Researcher: Let's start with the surface the binder covers. What does that patch of the target look like?

Modeller: The target is a 3'-5' exoribonuclease from Massilia, an enzyme that trims RNA from its 3' end, and the sequence may be one domain of it. The covered patch combines a helix, offering small and greasy side chains beside charged ones, with loops rich in arginine and threonine plus an exposed tyrosine. Nobody has made or tested any protein discussed here: the structures are computed, and so is every effect on binding.

Researcher: Here are the two chains, each numbered from its first residue.

Target sequence: MNLVFLDTEFTNFNNPELISIGLASSDSANFYAEVDYVASSCSEFVHKVVVPLLSCNSQISTEHLRDKILRWFDSIRGTSPIVICYDSDYDRILFLRLFDNNLPNFLILRSIGYRHINGVKRADFYLSNNLDEHHALNDAMALRYAFRGWTRTVR

Starting binder, 84 residues: MSERAQKKVEEDEAIFKRLANSPKMILQFFENADELDSLFVQEKRWIEWDDDDDEEERQVRKGLRPLFKEFIKEMKEKAAELKQ

Here is the predicted structure of the unmutated complex.
């Protein structure tokens, strides 16, 4: 089973629009991209914390992003399905919107929470790697590092 | 305690030590308690959760409870020193 940990950064909570997306596979493959976003839509927090961490190297349309992500998924999965793990409804909503709410059949969205995420490992990821929070790829990698698993046998 | 459970407890104990010895983490605990509290509140929920459907996980939580309690006490003490 291919797990991919998802994180997004977005402009604001009222009318969120995607700024960047990070995807971290259980096999240590990473994907990161930034999209053309409306700077005037960004909250003060986003301007101060998120924007300075952006690469600003190449920002693309959401349609081009969708195609890049699909190629990346194909490169890691073969014929296997992918479980997309997310810890925020904003991540789920923005990811679905990227696909016009029409996900390919090989994608399964799964919410993860305190039962699945080791909170102290998550904090330790940023400390030990000297990385900043509120960067979509860093945050996705932190989730991957902190994930406990959810495979259990009921007794 | 199984060998796997003991290893997981020891891994988290080492993390507690790293976090408690990081001025950055102590400052975040002091100044940004909601975000850092959210991370540790989630971990507290998991550690204190009484669920018997995964015996290894139960063993890990049991081993972590006293260590996490001491870790939080240490973080509070060090954060209080920063108020000075």
């Amino acid at each position: 089973m291919n797990l991919v940990f998802l994180d997004t950064e977005f402009t604001n909570f009222n009318n969120p629009e995607l700024i960047s997306i990070g995807l971290a596979s259980s096999d240590s493959a990473n994907f990161y991209a930034e999209v053309d976003y409306v700077a005037s839509s960004c909250s003060e927090f986003v301007h101060k914390v998120v924007v300075p961490l952006l690469s600003c190297n190449s920002q693309i349309s959401t349609e081009h992003l969708r195609d890049k992500i699909l190629r990346w998924f194909d490169s890691i999965r073969g014929t296997s399905p992918i479980v997309i793990c997310y810890d925020s409804d904003y991540d789920r909503i923005l990811f679905l919107r990227l696909f016009d709410n029409n996900l390919p059949n090989f994608l399964i969205l799964r919410s993860i929470g305190y039962r699945h995420i080791n909170g102290v490992k998550r904090a330790d990821f940023y400390l030990s790697n000297n990385l900043d929070e509120h960067h979509a790829l860093n945050d996705a990698m932190a989730l991957r590092y902190a994930f406990r698993g959810w495979t259990r046998t009921v007794r | 305690m199984s060998e796997r459970a003991q290893k997981k407890v020891e891994e988290d104990e080492a993390i507690f030590k790293r976090l408690a010895n990081s001025p950055k983490m102590i400052l975040q605990f002091f100044e940004n308690a909601d975000e850092l509290d959210s991370l540790f509140v989630q971990e507290k929920r998991w550690i204190e959760w009484d669920d018997d459907d995964d015996e290894e996980e139960r063993q890990v939580r049991k081993g972590l409870r006293p260590l996490f309690k001491e870790f939080i006490k240490e973080m509070k003490e060090k954060a209080a020193e920063l108020k000075q």

Researcher: How does the starting binder sit on that patch?

Modeller: Its helix 1 lies along the target's helix. Binder I15, F16 and L19 pack around target V120, while binder R18 forms a salt bridge with target D124. From helix 3, binder F40 also reaches target V120, E43 pairs with target R148 and hydrogen-bonds to the backbone of target G119, and Q42, R45 and W46 pack on target Y114. In the loop that follows, binder D51 forms a salt bridge with target R115. This is the first incumbent.

Researcher: Take helix 4 first. F68R swaps a greasy aromatic side chain for a long, positively charged one. What happens?

Modeller: F68R is predicted to be very harmful, so the incumbent stays. F68 only grazes target V120, and with R68 the model can't place the complex with any confidence. That light contact hardly accounts for so large a loss. A charge where a greasy ring sat may disturb the binder's own packing, but that is an inference.

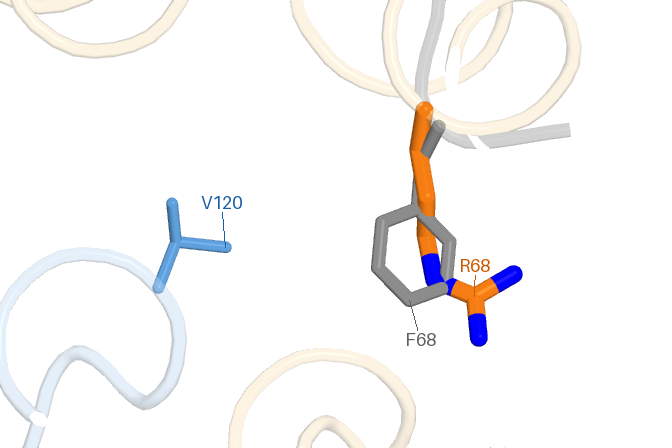
Close-up of F68R, with the old side chain in gray, the new one in orange and the target's V120 in blue. Each close-up shows one of several predicted models, with close polar atoms joined by dashes; the text counts only contacts that most of the models share.

Researcher: Next, E43W in helix 3, which replaces an acid with a large aromatic.

Modeller: Computed binding goes down sharply, and E43 is kept. In the incumbent, the E43 side chain hydrogen-bonds to the backbone of target G119 and forms a salt bridge with target R148. With W43 there is no trustworthy placement to read contacts from. The likely reason is charge: tryptophan has none to offer the arginine.

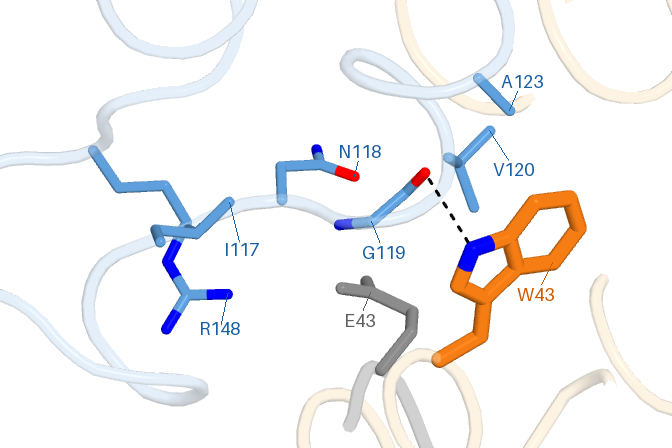
Close-up of E43W, with the target's I117, N118, G119, V120, A123 and R148 drawn.

Researcher: E57W makes the same kind of swap, acid to tryptophan, but in helix 4. Does it go the same way?

Modeller: No, E57W is predicted to strengthen binding, a plain gain, and it becomes the incumbent. E57 sits near target R115 and R148 but touches them only lightly, with no salt bridge to lose. W57 packs on target R148. A broad aromatic side chain can probably cover more of the arginine than the glutamate does.

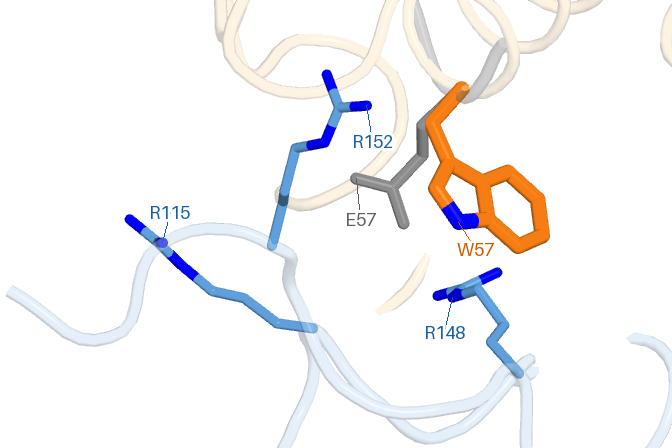
Close-up of E57W, with the target's R115, R148 and R152 drawn.

Researcher: Now two mutations together on top of W57: I15L in helix 1 and Q28E in helix 2.

Modeller: The pair is much less likely to bind, by the model, and neither mutation is kept. I15 packs on target V120, K121 and D124, whereas Q28 makes only slight contact with target E133. With both changed, the predicted pose is lost. Q28E does bring a negative charge toward a negatively charged target residue, which may hurt, but I15L was not tried alone, so the blame can't be divided.

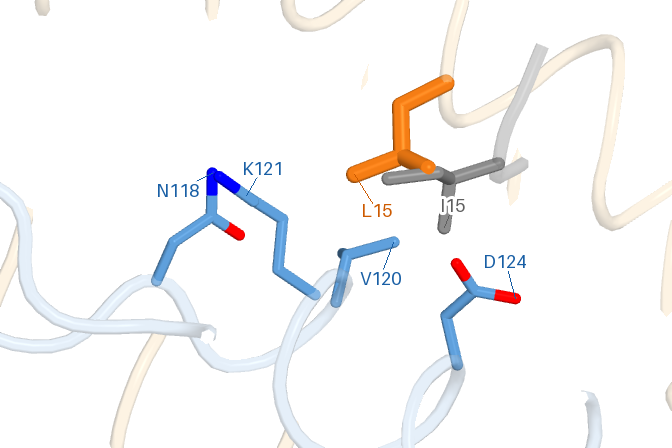
Close-up of I15L, with the target's N118, V120, K121 and D124 drawn.

Researcher: Q42E, in helix 3, keeps nearly the same size and shape but adds a negative charge.

Modeller: That charge comes with a large predicted loss, and the incumbent stands. Q42 packs on target Y114, and E42 leaves the model without a dependable pose. Since size barely changes, the added charge is the natural suspect.

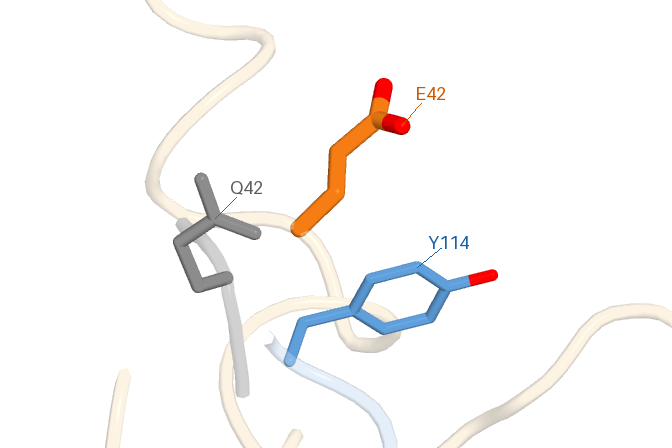
Close-up of Q42E, with the variant laid onto the earlier design's pose and the target's Y114 drawn.

Researcher: The same position again, this time with a greasy residue: Q42V, combined with W57E, which puts the original glutamate back in helix 4.

Modeller: This design is predicted to be far weaker, so Q42 and W57 both remain. The contacts at stake are those of Q42 with target Y114 and of W57 with target R148, and the variant gives no reliable view of either. E57 was tolerated in the starting binder, which points toward Q42V as the larger problem, though the pair doesn't prove it. Valine is smaller than glutamine and lacks its polar group.

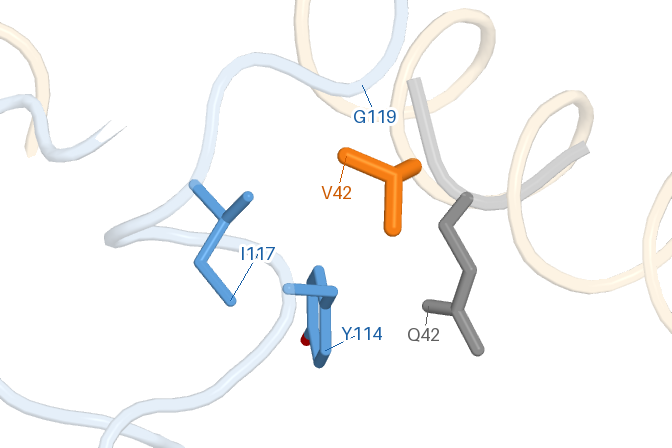
Close-up of Q42V, with the target's Y114, I117 and G119 drawn.

Researcher: On to F40 in helix 3. F40N replaces the aromatic ring with a small polar side chain.

Modeller: F40N is predicted to weaken binding badly, and it is dropped. In the incumbent, F40 packs on target V120 and A123, two greasy residues. Asparagine is smaller and polar, so it probably suits them poorly, and the model finds no convincing arrangement for the complex.

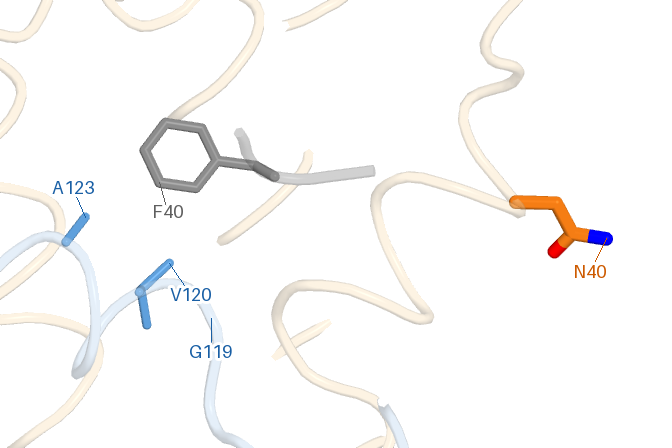
Close-up of F40N, with the variant laid onto the earlier design's pose and the target's G119, V120 and A123 drawn.

Researcher: F40H keeps a ring but makes it polar. Is a ring enough?

Modeller: Not in these predictions: the loss is again large, and F40 stays. The neighbors are the same, target V120 and A123, and once more the pose falls apart. Histidine is aromatic but much more polar than phenylalanine, so greasiness seems to matter here as well as shape.

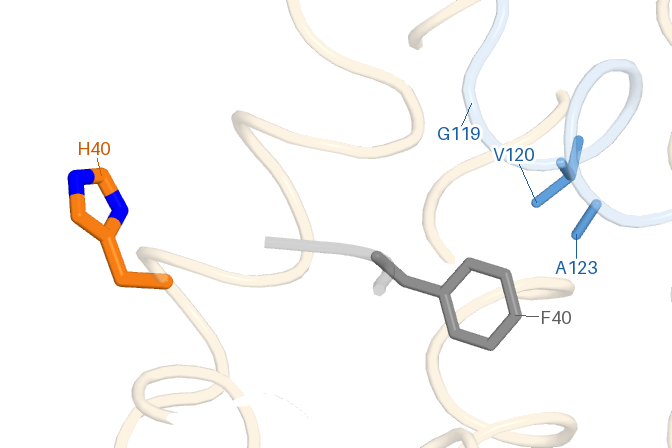
Close-up of F40H, with the variant laid onto the earlier design's pose and the target's G119, V120 and A123 drawn.

Researcher: Then two mutations in the loop after helix 3: W49E, aromatic to acid, and D53P, acid to proline.

Modeller: Together they are predicted to be helpful, a plain gain, and both are carried forward. W49 packs on target R115. E49 instead forms a salt bridge with that arginine, and it also packs on and hydrogen-bonds to target Y114. Meanwhile residue 53 shifts its packing from target T153 to target T151. An acid facing an arginine is sound chemistry, but the two mutations came as a pair, so neither can claim the gain.

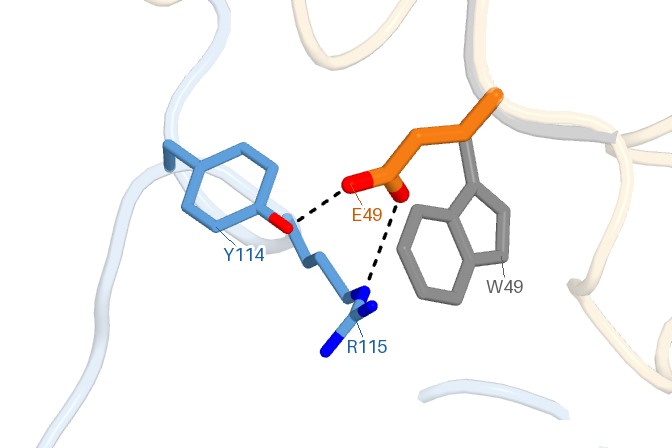
Close-up of W49E, with the target's Y114 and R115 drawn.

Researcher: E70K flips a charge in helix 4. Does the target notice?

Modeller: Apparently not: predicted binding is essentially unchanged, and the incumbent keeps E70. Neither E70 nor K70 has a lasting contact with the target, which fits the flat result.

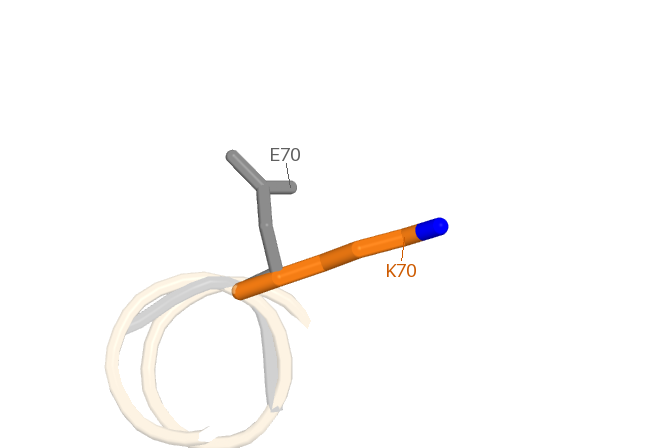
Close-up of E70K, where no target residue is close enough to be drawn.

Researcher: D34E, in a loop, keeps the charge and lengthens the side chain slightly.

Modeller: It is predicted to be harmless, with no real change either way, so D34 stays. Like residue 70, this position has no stable contact with the target before or after, and the mutation is mild.

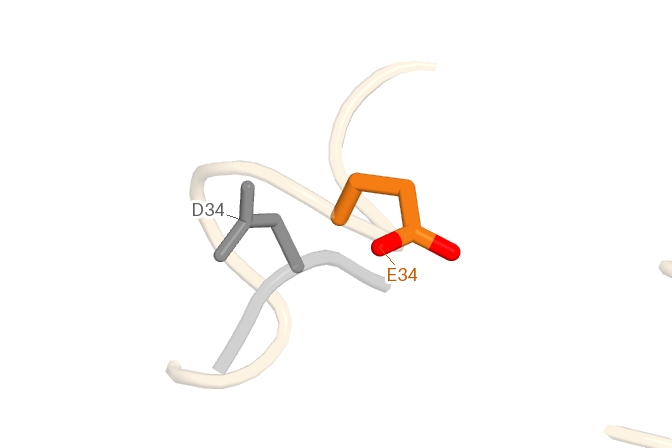
Close-up of D34E, where no target residue is close enough to be drawn.

Researcher: Back to residue 40, with F40W. This one swaps one greasy aromatic for a larger one.

Modeller: Computed binding goes up, again by a plain margin, and W40 joins the incumbent. The contacts don't explain why. F40 packs on target V120 and A123, yet W40 shows no steady contact with the target. Binder L19 also loses its packing on target D124, and binder E43 loses its packing on target N118. The benefit may lie within the binder itself, but nothing here shows that.

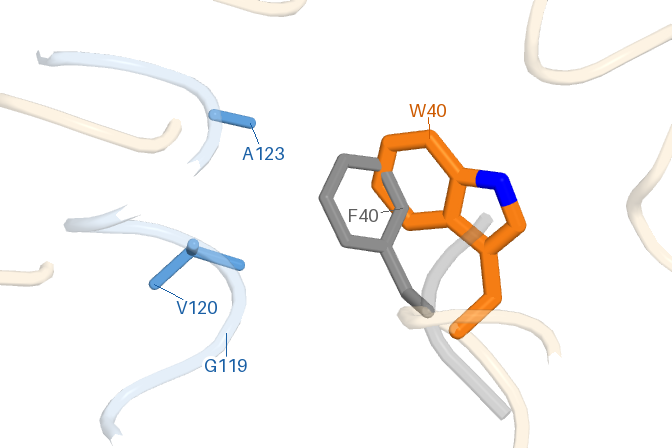
Close-up of F40W, with the target's G119, V120 and A123 drawn.

Researcher: L19A, in helix 1, trims a greasy side chain down to a stub.

Modeller: The predicted loss is large, and L19 is kept. L19 packs on target V120 and A123, while A19 only skims V120. Other binder residues move in, with M25 packing on target A123 and both W40 and F71 on target V120, but they don't make up for it. Alanine is probably too small to fill the space leucine occupies.

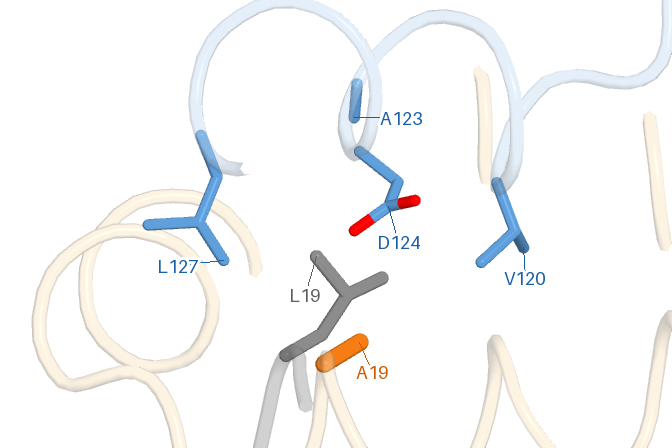
Close-up of L19A, with the target's V120, A123, D124 and L127 drawn.

Researcher: F16Q and L19S together make two greasy positions of helix 1 polar.

Modeller: This design is much less likely to bind, by the model, and both original residues stay. F16 packs on target V120, and L19 on target V120 and A123. With Q16 and S19, no credible pose emerges. Polar side chains are a poor match for that greasy patch, though how much each mutation costs remains open.

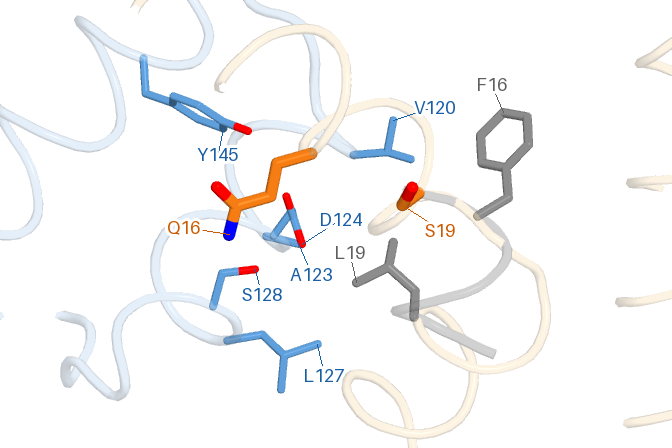
Close-up of L19S and F16Q, with the variant laid onto the earlier design's pose and the target's V120, A123, D124, L127, S128 and Y145 drawn.

Researcher: Near the start of helix 1, E11I turns an acid into a greasy residue.

Modeller: E11I is predicted to be strongly harmful, and E11 remains. E11 forms a salt bridge with target K121. Isoleucine has no charge to answer the lysine, which likely contributes to the loss of a confident pose.

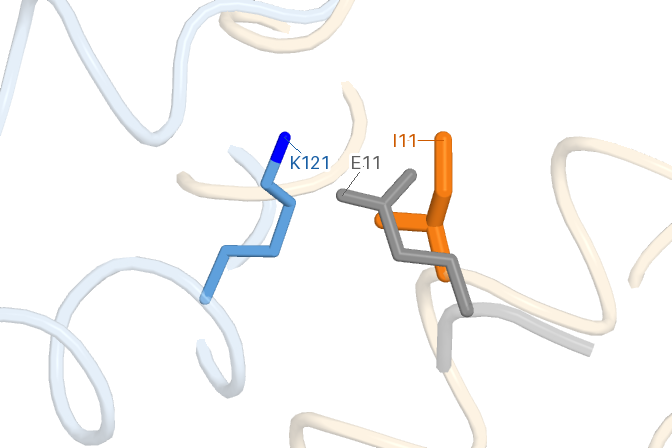
Close-up of E11I, with the variant laid onto the earlier design's pose and the target's K121 drawn.

Researcher: R18L, also in helix 1, gives up a positive charge for a greasy side chain.

Modeller: A large predicted loss follows, and the incumbent holds. R18 forms a salt bridge with target D124. Leucine can't pair with that acid, and the model no longer commits to a way of docking the two chains.

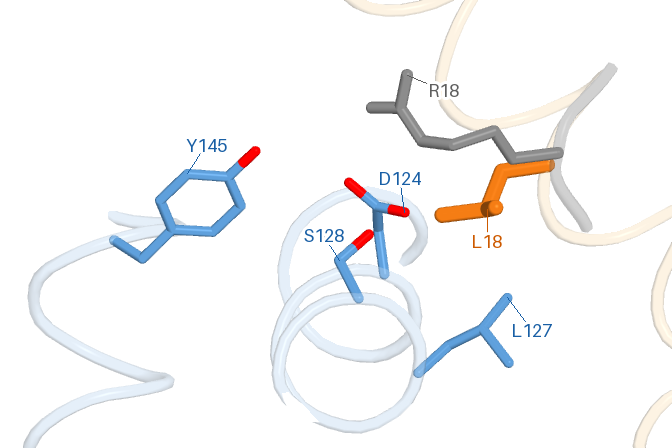
Close-up of R18L, with the variant laid onto the earlier design's pose and the target's D124, L127, S128 and Y145 drawn.

Researcher: E11 again, now as E11Y, together with P53S in the loop.

Modeller: Predicted binding drops steeply, so E11 and P53 both stay. The incumbent has E11 bridging to target K121 and P53 packing on target T151, and the variant offers no firm picture of what replaces them. Tyrosine, like isoleucine, lacks the negative charge that suits lysine, but P53S may share the blame.

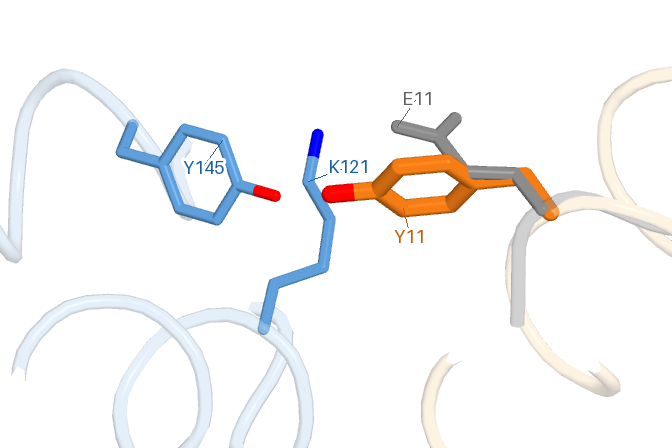
Close-up of E11Y, with the variant laid onto the earlier design's pose and the target's K121 and Y145 drawn.

Researcher: And R18M, which has a long, flexible side chain but no charge?

Modeller: It is predicted to weaken binding greatly, and R18 stays. This time contacts can be read: M18 lies only loosely against target D124 and S128. Binder D51 picks up a salt bridge with target R115, yet that doesn't rescue the design. Length without charge seems not to be enough opposite the aspartate.

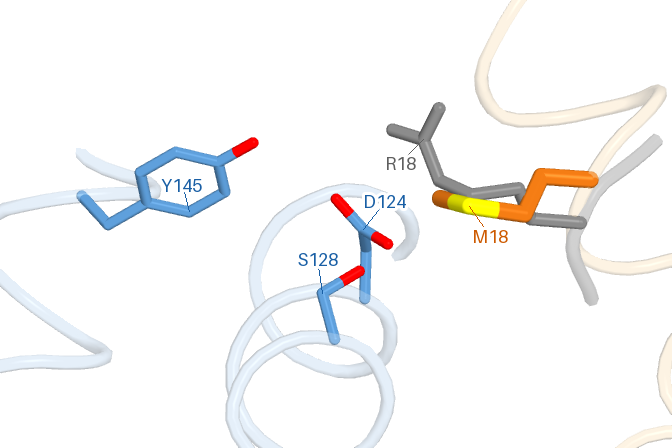
Close-up of R18M, with the target's D124, S128 and Y145 drawn.

Researcher: So which design finishes on top?

Modeller: The overall best is the incumbent carrying E57W, W49E, D53P and F40W. It is predicted to bind far better than the starting binder, and its modelled interface is a confident one.

Final binder: MSERAQKKVEEDEAIFKRLANSPKMILQFFENADELDSLWVQEKRWIEEDDDPDEEWRQVRKGLRPLFKEFIKEMKEKAAELKQ

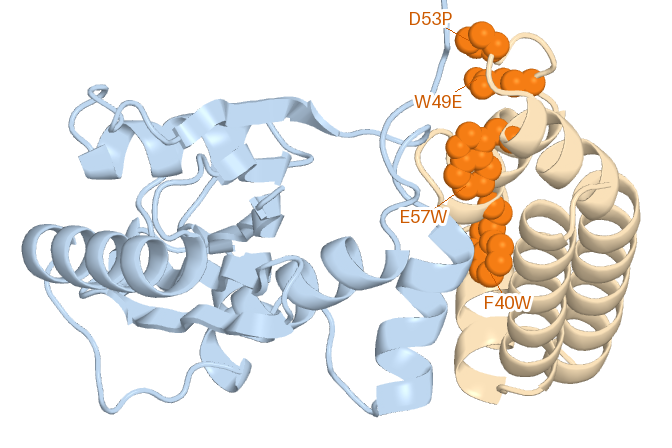
The whole final complex, with the target in pale blue, the binder in pale orange and the side chains that differ from the start as orange spheres.

Researcher: What does this target want from a binder, then?

Modeller: The predictions favor matching each part of the patch with its own chemistry. Around target V120 and A123, they favor a greasy side chain of real size at binder position 19, where alanine alone is costly. F16 appears to belong to the same cluster, though it was changed only alongside L19. Position 40 wants a large, greasy aromatic: tryptophan does better than phenylalanine, for reasons the contacts leave open, while asparagine and histidine do badly.

The charged positions want their charges. R18 faces target D124, and neither leucine nor methionine replaces it. E43 answers target R148 and holds the backbone of target G119, and tryptophan fails there. E11 pairs with target K121; isoleucine fails alone, and tyrosine fails in company with P53S.

Beside target Y114, Q42 looks best left neutral and polar. Glutamate fails alone, and valine fails alongside W57E. Near the arginines, tryptophan at 57 packs on target R148, and glutamate at 49 pairs with target R115, although its gain is shared with D53P.

What should be avoided is polarity against the greasy patch, or losing a charge that has a partner. F68 is also worth leaving greasy, despite its slight contact with the target. Positions 34 and 70, away from the interface, gave nothing in the single changes tried. One loose end is that binder R4 and K8 sit close to target R152, like charge near like charge. No design here changes them, so whether neutral or acidic residues would help is an open question.